Swapping residues in a nanobody against a Serratia YdgH/BhsA/McbA-like protein

The starting design is a nanobody that sits across the strands and an adjoining loop of its target, a YdgH/BhsA/McbA-like domain-containing protein from Serratia. All structures and binding effects here are computed, not measured.

Target: MTLTRTAALLTLLAALSGCGLMTTTPKPPPPPIAGQAQEVTRAQTFGLEKMTTVSALVHGSPMNVEEAIQKKASASGARYYLIIMNSETVVPGQWYSQAILYR

Starting nanobody: QVQLVESGGGLVQPGGRLRLSCAASGFTDSIGLMQWYRQSPGTERELVAAIDMLGGATDYGDSVKGRFTISRDNAKTTVYLEMNSLKPEDTATYYCSALTQSGFYWGRGTQVTVSS

Structure prediction before any mutation:
């Protein structure tokens, strides 16, 4: 009984500590490039102002859907974008992507 | 609880029409892409139609282009498949799917039978 209670308490404390250690450490985004939106990671979005979300559905390769997203982001005047969905559909060679745009 | 519920299937004569519905509920992530697939016994699943729920872009399988139309009602989180000029070859179970950040989800399907 005593060991079981001690083990349960230690497990609970470890879970609480683990939650605090799982947070994403903010990183600066790259310097902006005029007229060209740049992909960032979630860690690089802290402090950025969200604009909107864009999507693309294309045939081809992952590069084709990445290019479509980058073009939409740049055309919207965004400096950065975060890909939140990037998936080949069940149709081989058909790709769907969504990205959050940032100023 | 996440659900996709297809409805509107049935028996119809060649040349007829049907309208399928797929209602999505219980999703906590936004749905990006919704699709219709079909499968007959002994065959592989075939894409029928896809719609981008955010941007509205559509795609169709070659066998149904010009005869089927996919549409959406984002307020009801529902997609529709308007099926015209139905042929015996269109006989299949029609499945709805949804793609979210968490992955793909599937409905249980609705049967469409085209027969004299």
């Amino acid at each position: 009984m005593t060991l079981t209670r001690t083990a349960a308490l230690l497990t609970l404390l470890a879970a609480l500590s683990g939650c605090g250690l799982m947070t994403t450490t903010p990183k600066p985004p790259p310097p902006p490039i005029a007229g060209q939106a740049q992909e960032v990671t979630r860690a690089q979005t802290f402090g950025l102002e969200k604009m909107t979300t864009v999507s693309a559905l294309v045939h081809g390769s992952p590069m084709n859907v990445e290019e479509a997203i980058q073009k939409k982001a740049s055309a919207s005047g965004a400096r950065y974008y975060l890909i939140i969905m990037n998936s080949e559909t069940v149709v081989p060679g058909q790709w769907y992507s969504q990205a959050i745009l940032y100023r | 609880q996440v659900q996709l519920v297809e409805s509107g299937g049935g028996l119809v004569q060649p040349g007829g029409r049907l309208r399928l519905s797929c209602a999505a509920s219980g999703f906590t992530d936004s749905i990006g892409l919704m699709q219709w697939y079909r499968q007959s016994p002994g065959t592989e699943r075939e894409l029928v139609a896809a719609i981008d729920m955010l941007g509205g872009a559509t795609d169709y399988g070659d066998s149904v282009k010009g005869r089927f139309t996919i549409s959406r009602d984002n307020a009801k989180t529902t997609v529709y498949l308007e099926m015209n000029s139905l042929k015996p070859e269109d006989t299949a179970t029609y499945y709805c799917s949804a793609l979210t950040q968490s992955g793909f989800y599937w409905g249980r399907g609705t049967q469409v039978t085209v027969s004299s």

Numbering is sequential along each chain, not an antibody scheme. The binder's Gly32, Leu33, Asp52 and Leu99 surround target Tyr96, while its Leu54 and Gln101 rest on the flanking strands. Framework residues cover the target loop at Val90 and Val91. Each step alters the baseline, the best design so far.

Step 1. Q: What does L54T/L99M do? A: It is predicted to impair binding and is dropped. In CDR2, Leu54 lies against target Thr53, Val54, Ser55 and Gln98. The shorter threonine keeps Ser55 and hydrogen-bonds to Gln98 but loses the rest. That loss may outweigh the new contact between Met99, in CDR3, and target Thr89.

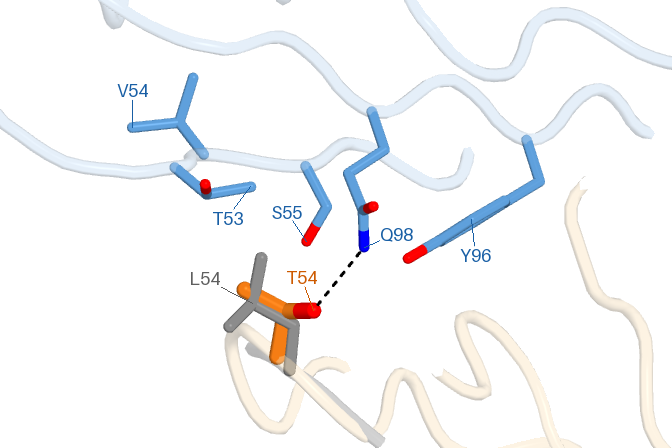
L54T beside target Thr53, Val54, Ser55 and Gln98, with the old side chain gray, the new one orange and target residues blue. In every panel, a dashed line is a polar contact in that particular model; some don't hold up in repeat predictions, and the text doesn't count them.

Step 2. Q: How does L33F/Q101R fare? A: Predicted binding is far weaker, so the start remains the baseline. Leu33 in CDR1 touches target Leu57, Thr89 and Tyr96, and Gln101 in CDR3 touches target Met85. Both replacements are larger, but the variant cannot be placed reliably, leaving the cause unclear.

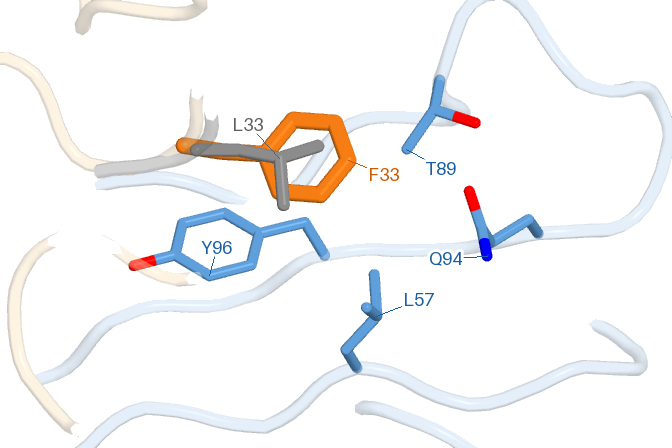
L33F with target Leu57, Thr89 and Tyr96.

Step 3. Q: What about A57S/Q101R? A: The pair is predicted to be neutral and is not kept. Binder Ser57 only grazes target Leu57. Arg101 adds target Ile84 to its Met85 contact but approaches the like-charged Arg42, perhaps offsetting the gain. Binder Leu99 picks up Met85, while Trp106 leaves target Val90.

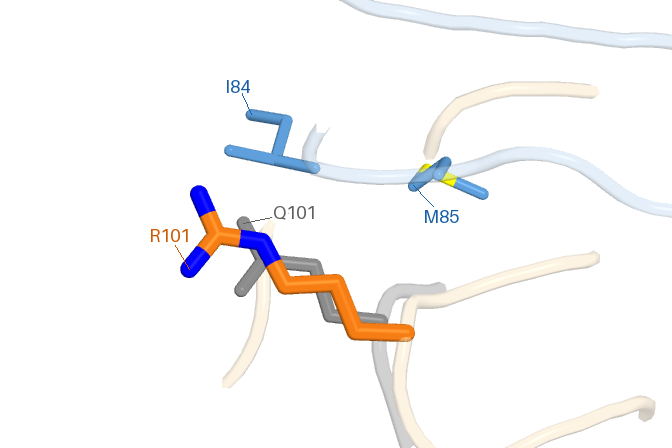
Q101R with target Ile84 and Met85.

Step 4. Q: What follows from M34V/Q101R? A: The modelled interface improves, making this the baseline. Arg101 keeps target Met85, again near Arg42. Binder Gln35 now packs against target Val90 and hydrogen-bonds to its backbone, and Leu99 gains Met85, though binder Asp59 loses its bonds to target His59 and Gln94. Position 34 has no steady target contact before or after, so valine may act by repositioning CDR1.

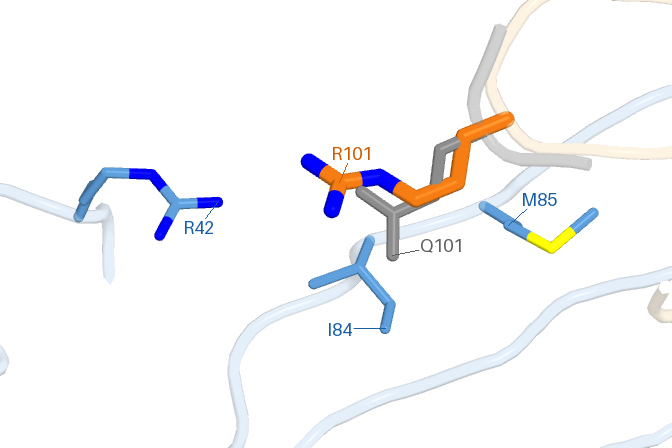
Q101R with target Arg42, Ile84 and Met85.

Step 5. Q: How does T28V/L33F compare? A: It is predicted to boost binding, and both swaps carry forward. Position 28 stays off the interface. Phe33 keeps leucine's target partners, Leu57, Thr89 and Tyr96, and its flat ring may cover them better. Binder Leu99 trades target Met85 for Thr89, while Gln35 loses target Gln94 and Phe104 loses target Glu88. Phe33 and Arg101 fare badly together in step 2, so positions 28 and 34 seem to matter in a way the contacts do not explain.

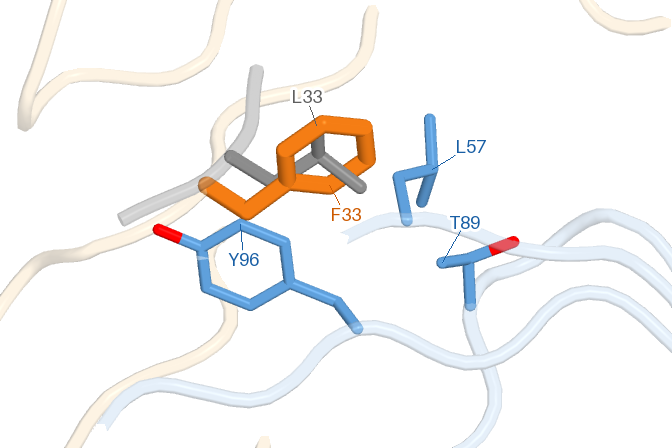
L33F with target Leu57, Thr89 and Tyr96.

Step 6. Q: What happens with D52E/T100L? A: Predicted binding is much weaker, with no dependable placement, and the baseline stands. Asp52 in CDR2 hydrogen-bonds to target Ser55 and Tyr96, whereas Thr100 only brushes target Met85. Glutamate keeps the charge but may be too long for those bonds.

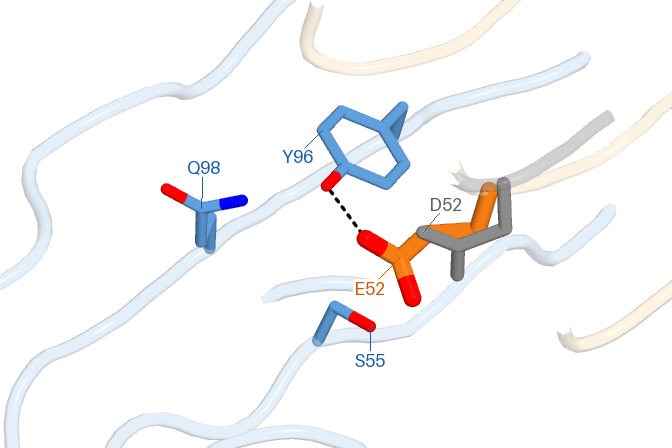
D52E with target Ser55, Tyr96 and Gln98.

Step 7. Q: And F33W/S97A? A: This is predicted to be strongly deleterious and is discarded. No clear binding mode emerges. Tryptophan may be too bulky for the space among target Leu57, Thr89 and Tyr96, though binder position 97 also loses its hydroxyl near target Val90.

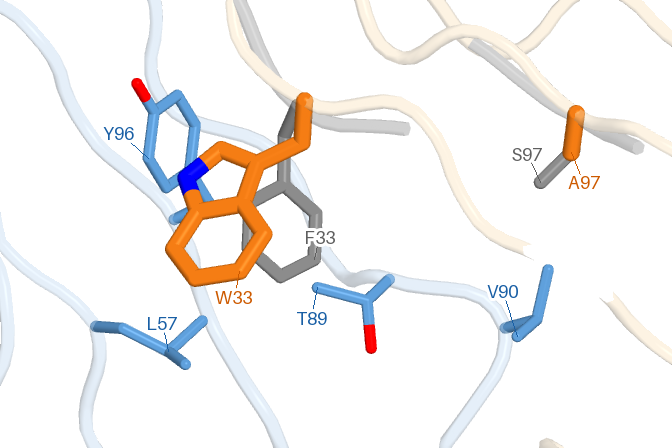
F33W/S97A overlaid on the baseline pose, with target Leu57, Thr89, Val90 and Tyr96.

Step 8. Q: What comes of D52S/L99M? A: It is predicted to diminish binding sharply, leaving the pose uncertain and the baseline unchanged. Serine may be too short to bridge target Ser55 and Tyr96. Flexible methionine may also fit target Ser87, Thr89 and Tyr96 less snugly than leucine.

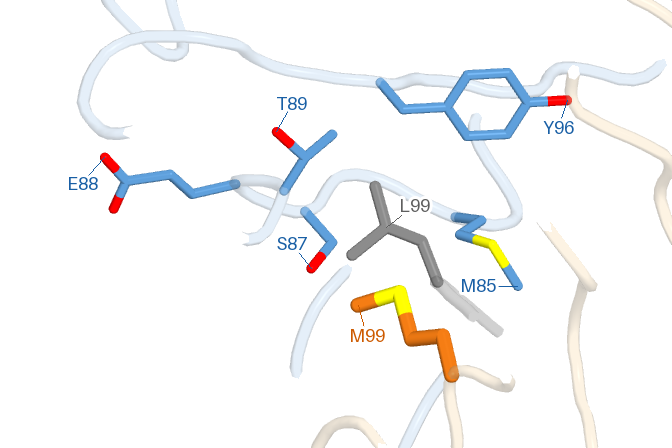
L99M with target Ser87, Thr89 and Tyr96.

Step 9. Q: What is the effect of G32Y/F33H? A: Predicted binding is far weaker, without a settled pose, and neither swap stays. Binder Gly32 hydrogen-bonds through its backbone to target Tyr96, an approach that a large side chain could obstruct. Histidine also makes position 33 more polar beside target Leu57.

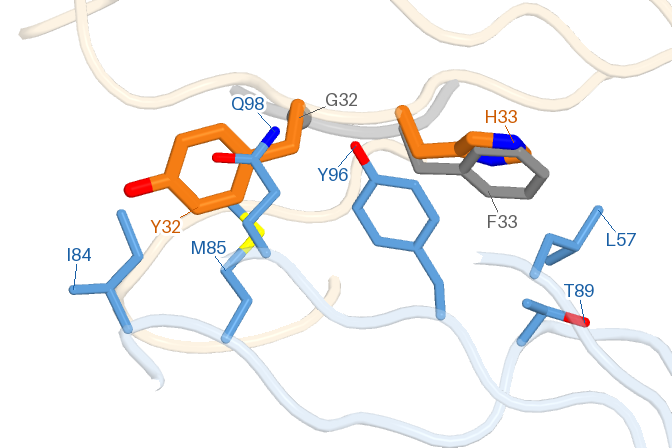
G32Y/F33H overlaid on the baseline pose, with target Leu57, Met85, Thr89 and Tyr96.

Step 10. Q: How does Q35W/T100K turn out? A: The modelled interface deteriorates badly, so the pair is dropped. Binder Gln35 hydrogen-bonds to target Thr89 and the Val90 backbone, which a bulky indole probably cannot reproduce. Lysine adds charge near target Met85, but with no trustworthy pose, neither explanation can be checked.

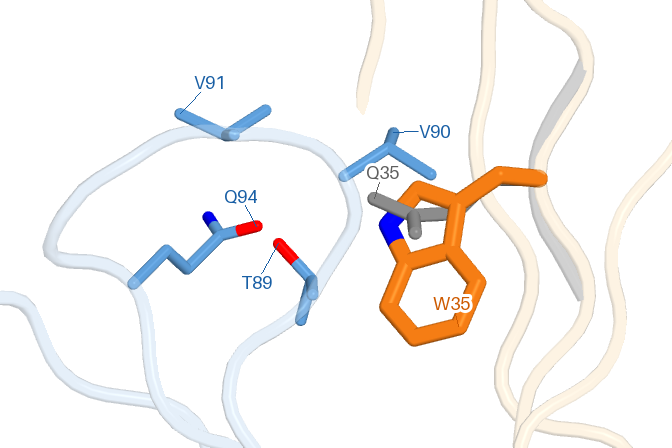
Q35W overlaid on the baseline pose, with target Thr89, Val90, Val91 and Gln94.

Step 11. Q: What does F33I/T100R bring? A: It is predicted to impair binding greatly and is set aside. Ile33 retains target Leu57 and Tyr96, but both it and Leu99 lose target Thr89. Arg100, like threonine, only skims target Met85. Uncovering Thr89 may cost more than is recovered when Gln35 regains target Gln94 and Leu99 regains Met85.

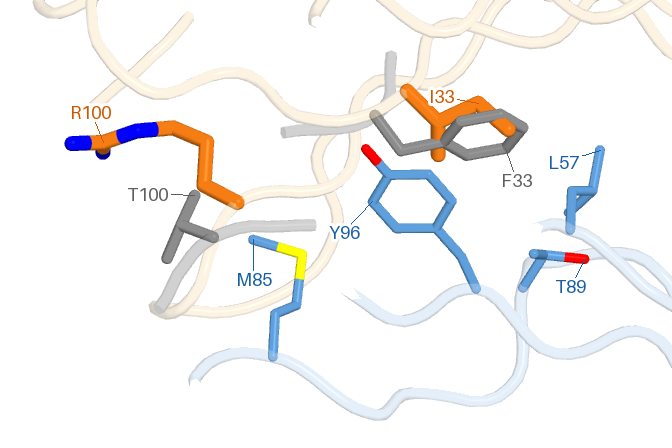
F33I/T100R with target Leu57, Met85, Thr89 and Tyr96.

Step 12. Q: What about G32R/L54I? A: Predicted binding is much weaker, and the baseline holds. The variant finds no convincing position. Arginine may crowd the backbone bond to target Tyr96, while isoleucine, branching nearer the backbone, may disturb leucine's fit on target Thr53, Val54 and Ser55.

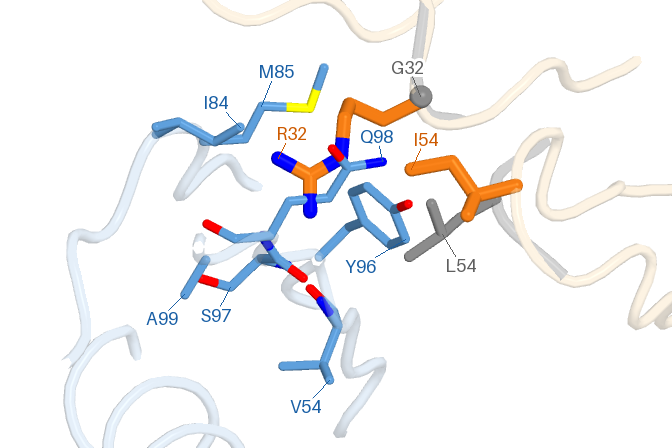
G32R/L54I overlaid on the baseline pose, with target Val54, Met85, Tyr96 and Gln98.

Step 13. Q: How does G32Y/L99F do? A: The pair is predicted to be highly deleterious and is not kept. Rings replace glycine and leucine, both of which contact target Tyr96. Crowding is a plausible cause, although the pose is too uncertain to show it.

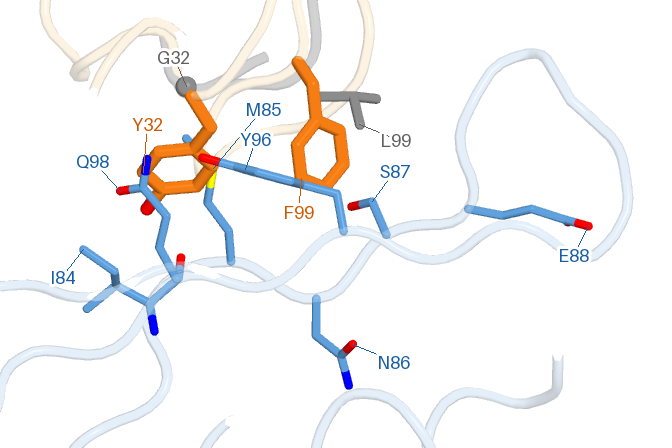
G32Y/L99F overlaid on the baseline pose, with target Met85, Ser87 and Tyr96.

Step 14. Q: Where does F33N/L54H lead? A: To far weaker predicted binding and no reliable complex, so the baseline stays. Polar groups replace the hydrophobic side chains covering target Leu57 and Tyr96 and the stretch from Thr53 to Ser55, probably sacrificing packing.

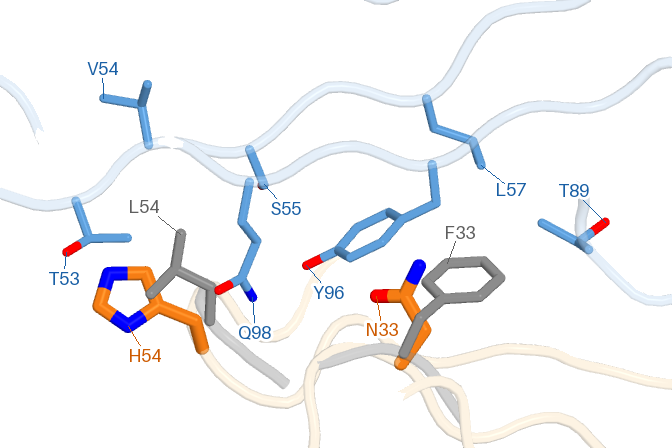
F33N/L54H overlaid on the baseline pose, with target Thr53, Ser55, Leu57 and Tyr96.

Step 15. Q: What does D52N/S97V change? A: It is predicted to diminish binding severely and is rejected, its pose unresolved. Asparagine has aspartate's shape but replaces an acceptor oxygen with a donor group, which may not suit the hydroxyls of target Ser55 and Tyr96. Valine also adds bulk near target Val90.

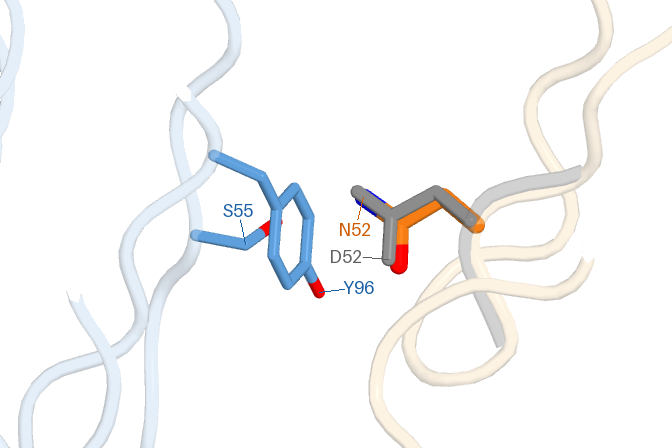
D52N overlaid on the baseline pose, with target Ser55 and Tyr96.

Step 16. Q: And L54S/L99Y? A: The modelled interface deteriorates sharply, with no firm placement, and both swaps are dropped. Serine probably covers too little of target Thr53, Val54 and Ser55, while tyrosine may overfill leucine's place against target Ser87, Thr89 and Tyr96.

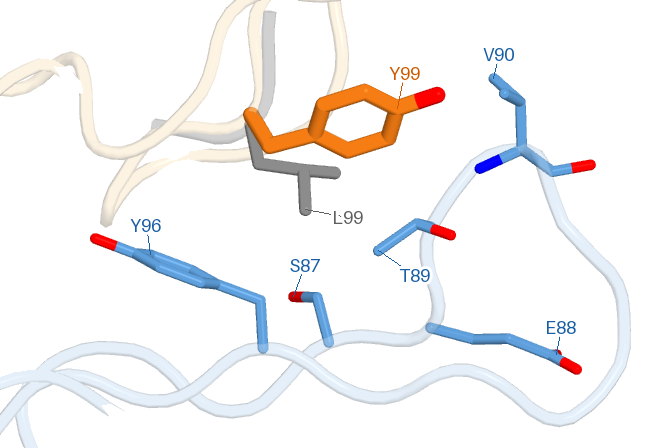
L99Y overlaid on the baseline pose, with target Ser87, Thr89 and Tyr96.

Step 17. Q: How does T58V/F104N fare? A: Predicted binding is stronger, and this becomes the baseline. Position 58 in CDR2 has no steady target contact either way. In CDR3, Phe104 rests on target Val90, whereas Asn104 just brushes target Ser87. These contacts do not explain the gain, and neither swap can be credited alone.

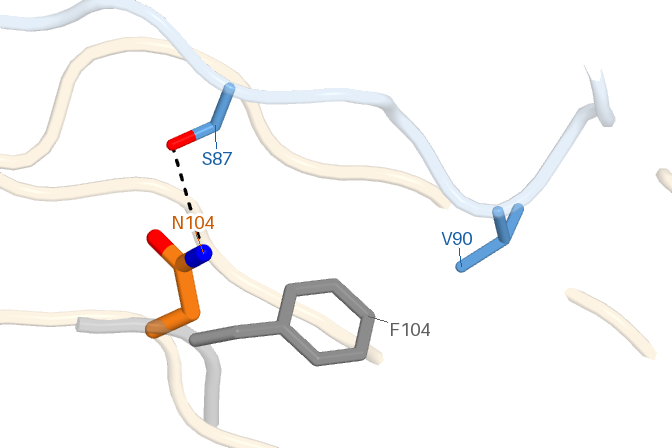
F104N with target Ser87 and Val90.

The best design overall carries T28V/L33F/M34V/T58V/Q101R/F104N. Its interface is confidently modelled, and its predicted binding is far stronger than the start's.

Final nanobody: QVQLVESGGGLVQPGGRLRLSCAASGFVDSIGFVQWYRQSPGTERELVAAIDMLGGAVDYGDSVKGRFTISRDNAKTTVYLEMNSLKPEDTATYYCSALTRSGNYWGRGTQVTVSS

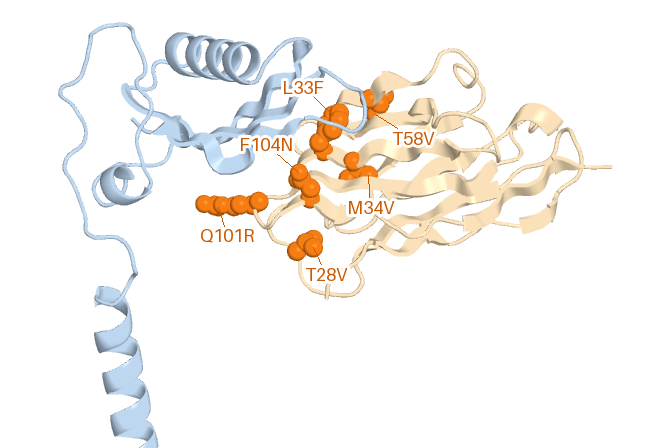
The final complex, with the target pale blue, the binder pale orange and side chains that differ from the start as orange spheres.

The predictions favor a close fit around target Tyr96: glycine at binder position 32 for the backbone bond, phenylalanine at 33 (in the company of Val28 and Val34), aspartate at 52 to bond with target Ser55 and Tyr96, and leucine at 99. On the flanks, binder Leu54 covers target Thr53 to Ser55, and the long Arg101 lies on target Ile84 and Met85. At the target loop, Val90 takes a backbone bond from binder Gln35 and aromatic packing from Tyr37 and Trp106, while target Val91 meets binder Leu47. Binder position 104 needs no ring.

Because the swaps come in pairs, the cautions are inferences. The predictions disfavor bulk at binder positions 32, 35 and 99, polar, β-branched or oversized residues at 33, and even conservative replacements of Asp52 or Leu54.